User: How can a small helical protein hold on to a surface that mixes aromatic rings, which favor burial, with charged groups, which need water or a partner? My target is the urease accessory protein UreG from Arcobacteraceae.

Target sequence: MSLKIGIAGPVGSGKTSLIESLTNLLKDKYSLGIVTNDIYTTEDANYLKKTLDLDNERIIGVETGGCPHTAIRDDISMNQKAVVELEEKFNPDIVFVESGGDNLSATFSYELIDYYIYVIDVAQGADIPRKKGAGLLFSDLLIVNKTDLAPYVEIDLVDMQIDVKENRKNKPYVFISKKEPQTLNQVVSWIEALI

Starting minibinder, 83 residues: NAKGYRQAFRFIMQLGDEMFDLKVQVDDAAQDGNLAAFLDAINEVLATLKEQGDTANAEELLKVLKSFLPEADYERVKAAYQQ

Expert: In general, it has to cover the nonpolar surface without stranding polar groups. Every structure here, and every verdict on whether a change helps, harms or preserves binding, is computed rather than measured. I label the target's residues as such; all others belong to the binder.

User: What consequence does p.Glu60Met have for binding?

Expert: Binding is predicted to weaken. An acid in helix 4 becomes nonpolar, but neither the start nor this mutant can be placed reliably on the target, so contacts offer no explanation. The start remains the working design.

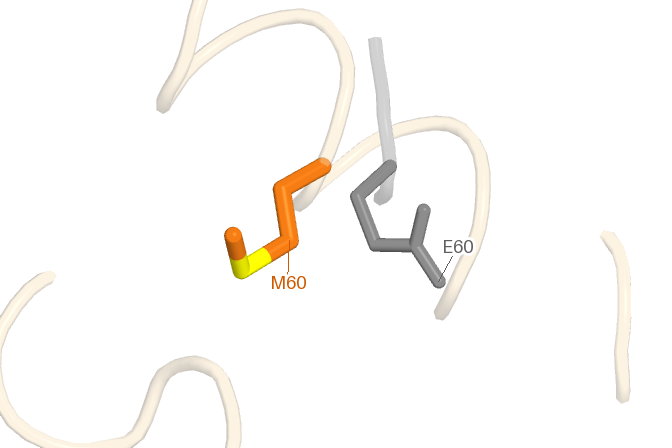
The p.Glu60Met change, with the old binder laid onto the new pose, the old side chain gray and the new orange; target residues, blue elsewhere, are too distant to draw. The close-ups each come from a single predicted structure, whose polar contacts are dashed; the description keeps to bonds found in a majority of the models.

User: After p.Gln31Asp, does the binder bind more or less avidly?

Expert: Less avidly, the prediction suggests. Helix 2 gains a shorter, charged side chain, but there is still no dependable binding geometry to interpret. The change is dropped.

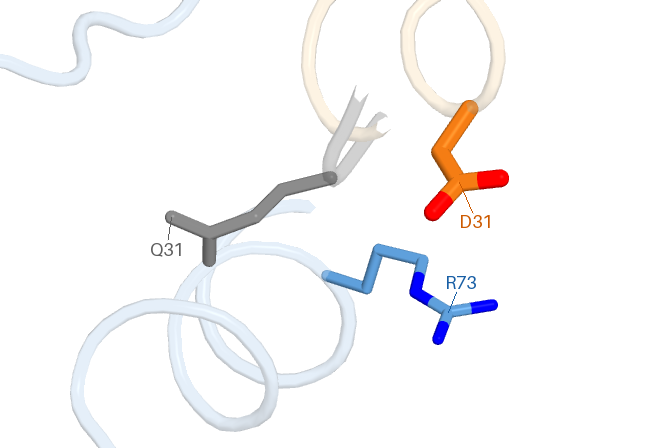
The p.Gln31Asp change near target Arg73, with the old binder laid onto the new pose.

User: Tighter or looser after p.Met13Glu?

Expert: Much tighter, as modelled, and a well-defined complex appears. Glu13 in helix 1 lies against target Thr107, Tyr116 and Phe138, and hydrogen-bonds to that tyrosine. A carboxylate accepts hydrogen bonds far better than methionine's sulfur, which plausibly fixes the helix in place. This mutant becomes the working design.

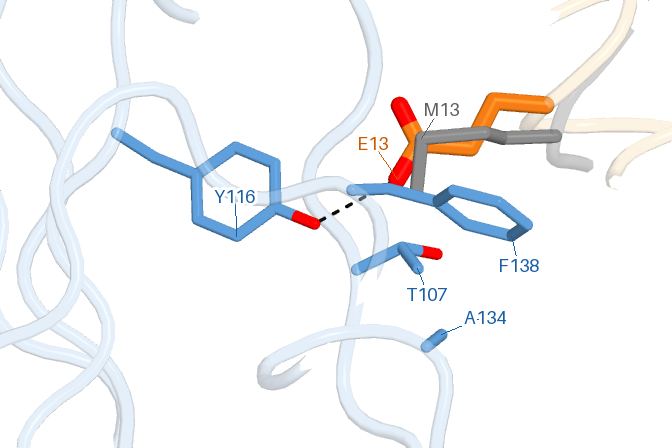
The p.Met13Glu change with target Thr107, Tyr116, Ala134 and Phe138.

User: What does p.Phe9Met + p.Phe11Val + p.Phe20Val + p.Lys23Gln do to binding?

Expert: Predicted binding becomes stronger. Met9 and Gln23 meet target Phe138 as their predecessors do, and Val11 keeps the contact with target Tyr110. Val20 only grazes target Leu137, whereas Phe20 covers target Ala134, Leu137 and Phe138. Elsewhere, Arg6 trades a salt bridge with target Asp140 for a hydrogen bond to target Tyr115, while Gln14 reaches target Thr107 and Glu60 reaches target Tyr110. Shedding three bulky rings may let the helices settle better, though no single change can be credited. All four carry forward.

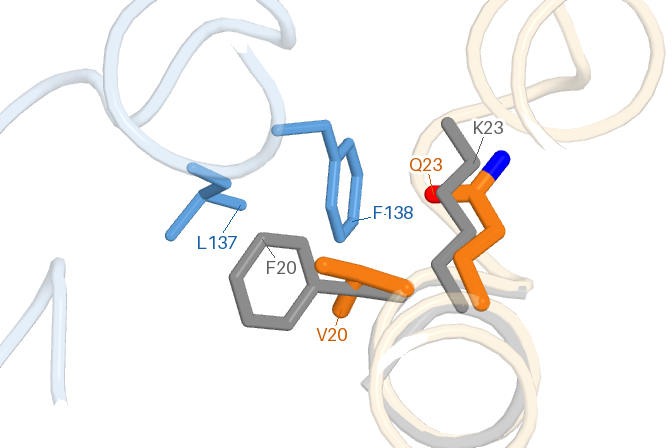
The p.Phe20Val + p.Lys23Gln changes with target Leu137 and Phe138, the old binder laid onto the new pose.

User: On this background, is binding more or less avid after p.Glu60Met?

Expert: Apparently neither; computed binding looks about the same. Methionine still rests against target Tyr110 but loses glutamate's hydrogen bond to it, suggesting that this bond adds little. Gln14 also moves from target Thr107 to target Ser105. Glu60 stays.

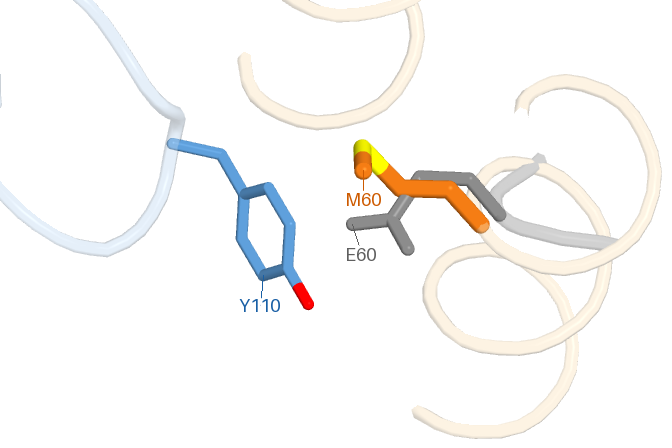
The p.Glu60Met change beside target Tyr110.

User: Tighter or looser after p.Val24Gln?

Expert: Neither, really, in the prediction. Both side chains touch target Phe138 from helix 2, so glutamine's methylene groups may stand in for valine's nonpolar surface. The working design keeps Val24.

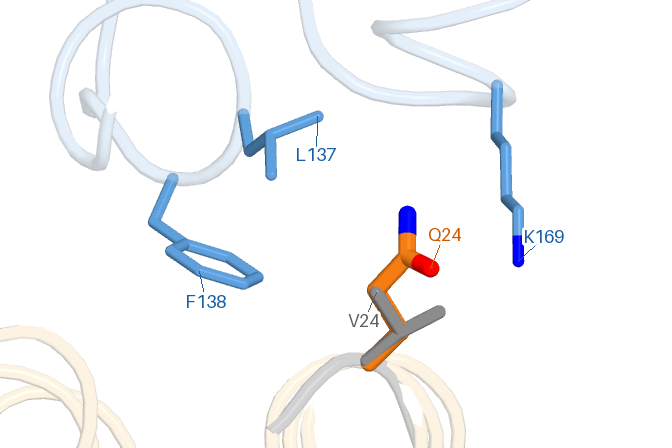
The p.Val24Gln change with target Leu137, Phe138 and Lys169.

User: What is the consequence of p.Glu60Gly?

Expert: Essentially none is predicted. Removing the side chain loses both the packing and the hydrogen bond with target Tyr110. Together with the methionine result on this background, that suggests position 60 touches the target without contributing much. The change is not kept.

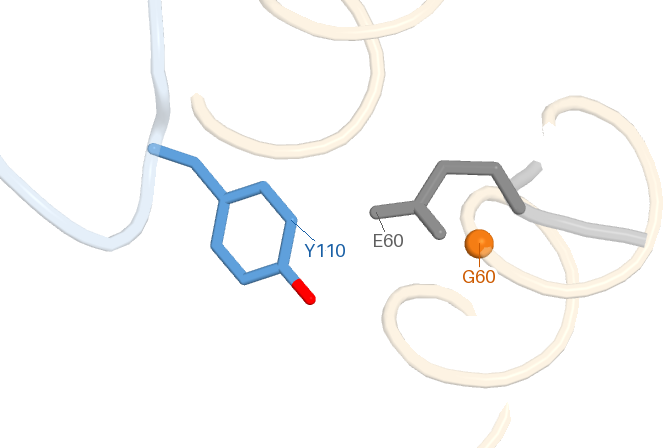
The p.Glu60Gly change beside target Tyr110.

User: Does the binder hold more or less avidly after p.Gln31Tyr?

Expert: Less avidly, by the prediction. Gln31 lies against target Lys171, whereas tyrosine meets target Asn170. Gln14 gains contact with target Arg73, but Arg6 loses its hydrogen bond to the backbone of target Asp114. The larger ring may disturb how the binder sits, and Gln31 stays.

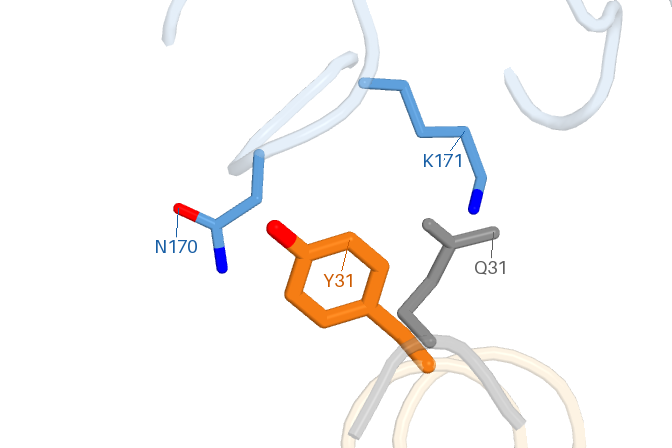
The p.Gln31Tyr change with target Asn170 and Lys171.

User: Tighter or looser after p.Met9Leu + p.Arg10Lys + p.Asp17Glu + p.Val20Ile?

Expert: Far looser, as computed, with no reliable placement left. In the working design, Met9 touches target Phe138, and Arg10 lies against target Tyr110 and Tyr116 while pairing with target Asp140; Asp17 and Val20 make little or no contact. Lysine keeps the charge but lacks arginine's flat, multiply hydrogen-bonding tip, and leucine branches where methionine does not. Either could matter, but the effects cannot be separated here. The mutant is set aside.

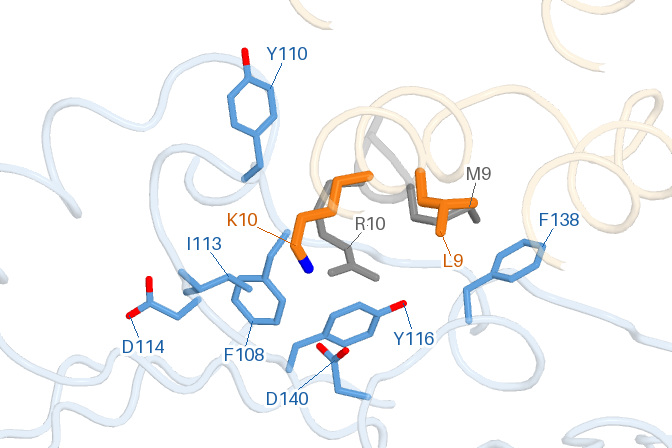
The p.Arg10Lys + p.Met9Leu changes amid target residues including Tyr110, Tyr116, Phe138 and Asp140.

User: How does p.Asp27Met affect binding?

Expert: Binding is expected to become much weaker. Asp27 in helix 2 touches target Phe138 and Lys171 and forms a salt bridge with that lysine. Methionine cannot pair with the charge, and the complex is no longer well defined, so the small acid probably helps anchor this helix. Asp27 stays.

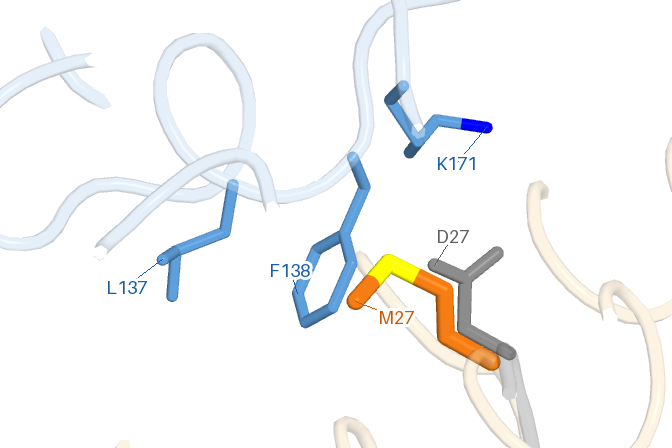
The p.Asp27Met change with target Leu137, Phe138 and Lys171.

User: More or less avid binding after p.Asp17Glu alone?

Expert: More avid, the prediction suggests. Neither acid at this loop position contacts the target steadily, and Gln14 loses its packing against target Thr107, so the contacts do not explain the gain. Evidently a helpful change can hide within an unfavorable group. Glu17 joins the working design.

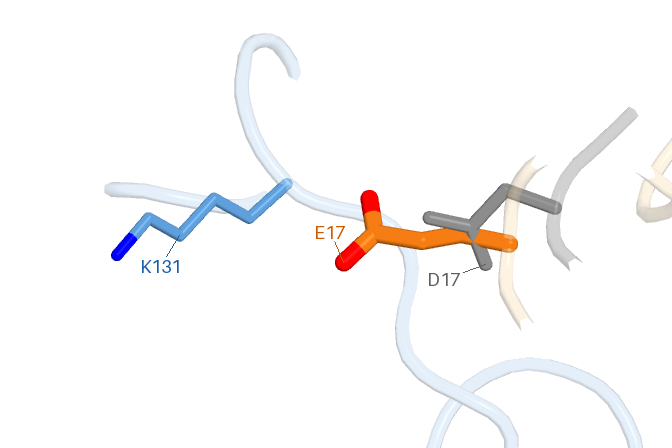
The p.Asp17Glu change with target Lys131.

User: Tighter or looser after p.Gln7Val + p.Arg10Glu + p.Glu13Phe + p.Asp27Asn?

Expert: Much looser in the model, which no longer settles on a pose. Position 10 now offers an acid where arginine pairs with target Asp140. Phe13 cannot hydrogen-bond to target Tyr116 as glutamate does, Asn27 has no charge for target Lys171, and Val7 replaces a glutamine touching target Tyr110. Any of these could contribute, and none is kept.

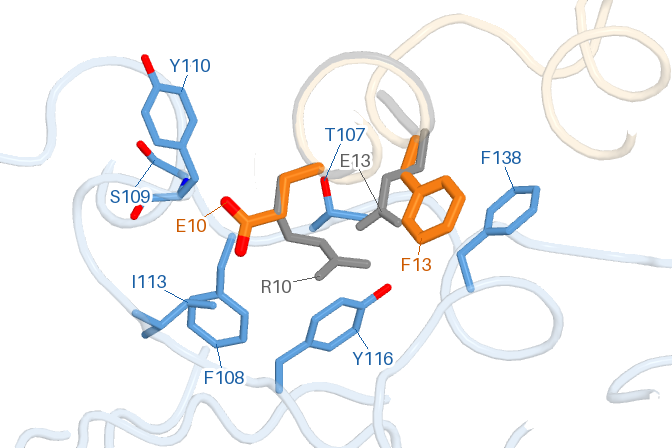
The p.Arg10Glu + p.Glu13Phe changes, with the mutant laid onto the earlier pose, near target Thr107, Tyr110, Tyr116 and Phe138.

User: What follows from p.Glu71Lys?

Expert: Computed binding becomes weaker. This helix 5 position has no lasting target contact with either charge, and Gln14 merely gains a contact with target Ser105. That leaves the loss unexplained. Glu71 stays.

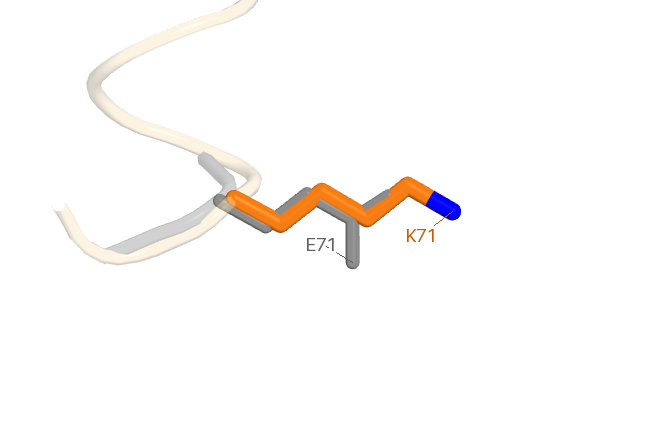
The p.Glu71Lys change, with no target residue near enough to draw.

User: After p.Gln23Val, is the target held more or less avidly?

Expert: Apparently neither; predicted binding looks unchanged. Valine preserves the contact with target Phe138, so the amide seems dispensable. New backbone hydrogen bonds from Arg10 and Val11 to target Arg73 bring no evident net benefit. Gln23 remains.

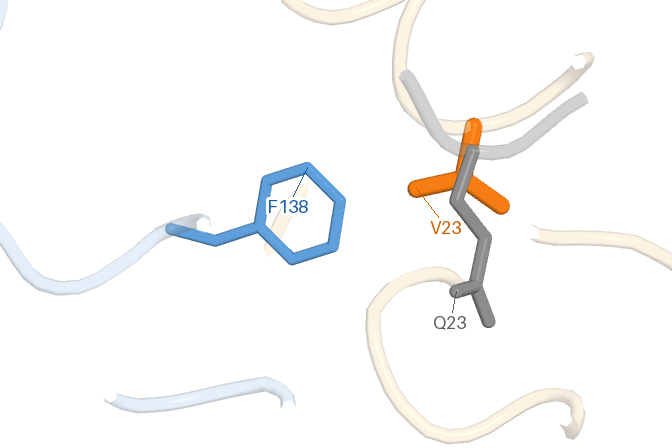
The p.Gln23Val change beside target Phe138.

User: Tighter or looser after p.Met9Phe + p.Met19Trp + p.Val20Phe + p.Asp27Asn?

Expert: Looser, as modelled, and the binder shifts. Phe9 still meets target Phe138, Phe20 spreads over target Gly133, Ala134 and Phe138, and loop position 19 still finds no steady partner. Asn27 loses the salt bridge to target Lys171. Helix 1 rearranges its contacts: Gln7 leaves target Tyr110 as Glu13 and Gln14 reach it, Arg10 leaves target Tyr116, and Arg6 switches from target Tyr115 to target Asp140. The added aromatic contact seems not to offset the disruption, and the working design stands.

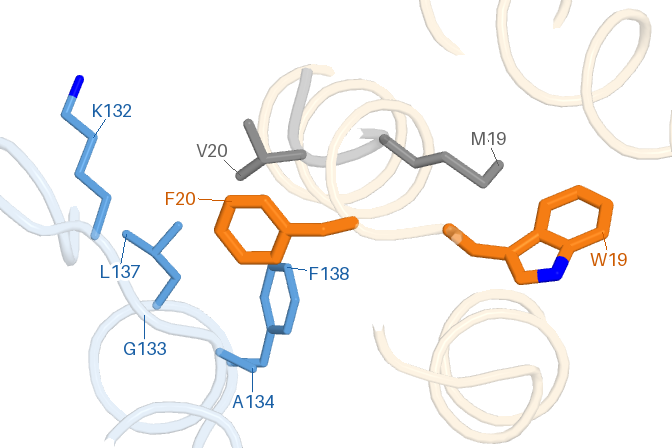
The p.Val20Phe + p.Met19Trp changes with target Lys132, Gly133, Ala134, Leu137 and Phe138.

User: What consequence does p.Met9Val have?

Expert: Binding is predicted to become far weaker. Valine still touches target Phe138, but Arg6 and Arg10 lose their hydrogen bonds to the backbone of target Asp114 and Phe138, respectively. Arg10 instead engages target Phe108 and the backbone of target Ile113. Short, beta-branched valine suits helices less well than methionine and may seat helix 1 differently. Met9 stays.

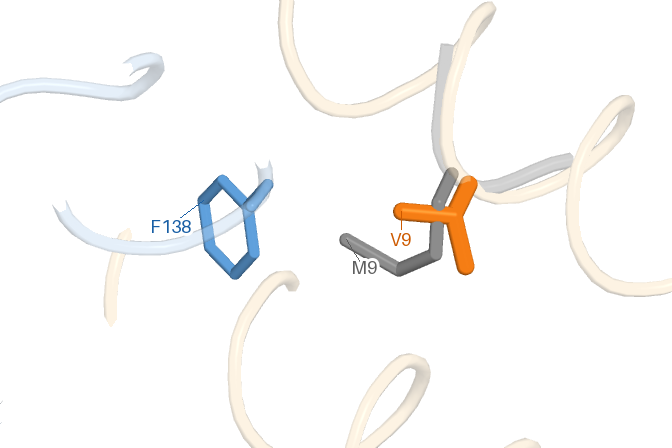
The p.Met9Val change beside target Phe138.

User: More or less avid binding after p.Arg10His + p.Asp27Arg + p.Glu60Asp + p.Lys63Ile?

Expert: Much less avid, according to the prediction. His10 still lies against target Tyr110 and Tyr116, Asp60 touches target Tyr110, and Ile63 just brushes it. Arg27 finds hydrogen bonds to the backbone of target Leu137 and Asn167. However, positions 10, 27 and 63 lose their salt bridges to target Asp140, Lys171 and Glu111, respectively, and Asp28 loses its own to target Lys169. Lost charge pairing is a likely cause, though no single change can be blamed. None is adopted.

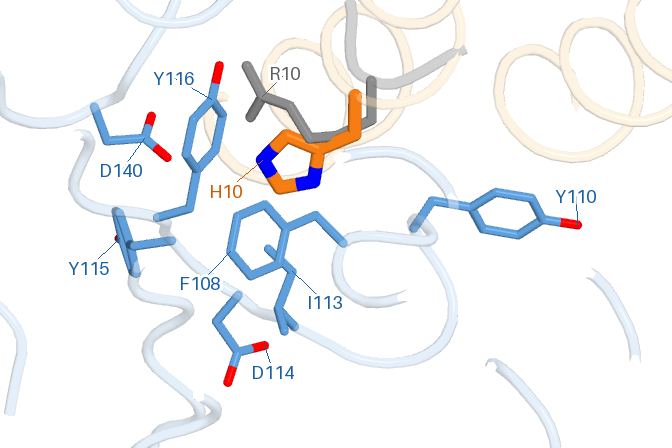
The p.Arg10His change amid target residues including Tyr110, Ile113, Tyr116 and Asp140.

User: Which design comes out best overall?

Expert: The one carrying p.Phe9Met + p.Phe11Val + p.Met13Glu + p.Asp17Glu + p.Phe20Val + p.Lys23Gln. It is predicted to bind far better than the start, through a confidently modelled interface.

Final sequence: NAKGYRQAMRVIEQLGEEMVDLQVQVDDAAQDGNLAAFLDAINEVLATLKEQGDTANAEELLKVLKSFLPEADYERVKAAYQQ

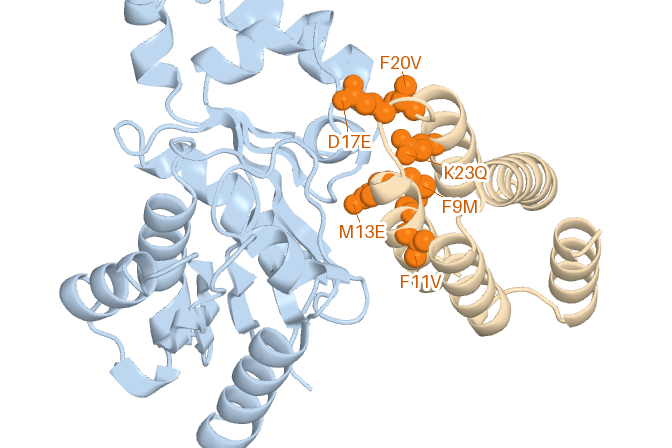
The whole final complex, with the target pale blue, the binder pale orange and side chains that differ from the start as orange spheres.

User: What does this target want from a binder?

Expert: The predictions favor covering its aromatic residues while pairing the surrounding charges. On helix 1, that means glutamate at 13 to hydrogen-bond with target Tyr116, and flexible methionine at 9 against target Phe138. Arg10 bridges to target Asp140 and Arg6 bonds to target Asp114 and Tyr115, although Arg10 is only varied alongside other changes and Arg6 is never varied. On helix 2, they favor aspartate at 27 facing target Lys171. Asp28 and Lys63 add modelled salt bridges to target Lys169 and Glu111, whose separate worth is unknown.

Positions 23 and 24 each accept valine or glutamine against target Phe138, and position 60 is tolerant once the interface is established. Valines at 11 and 20 are favored as part of a group, and glutamate at 17 for reasons the contacts do not reveal.

The predictions argue against valine at 9, methionine at 13 or 27, tyrosine or aspartate at 31, and lysine at 71. They also disfavor combinations that break the salt bridges at 10 and 27, even when packing against the target's rings survives.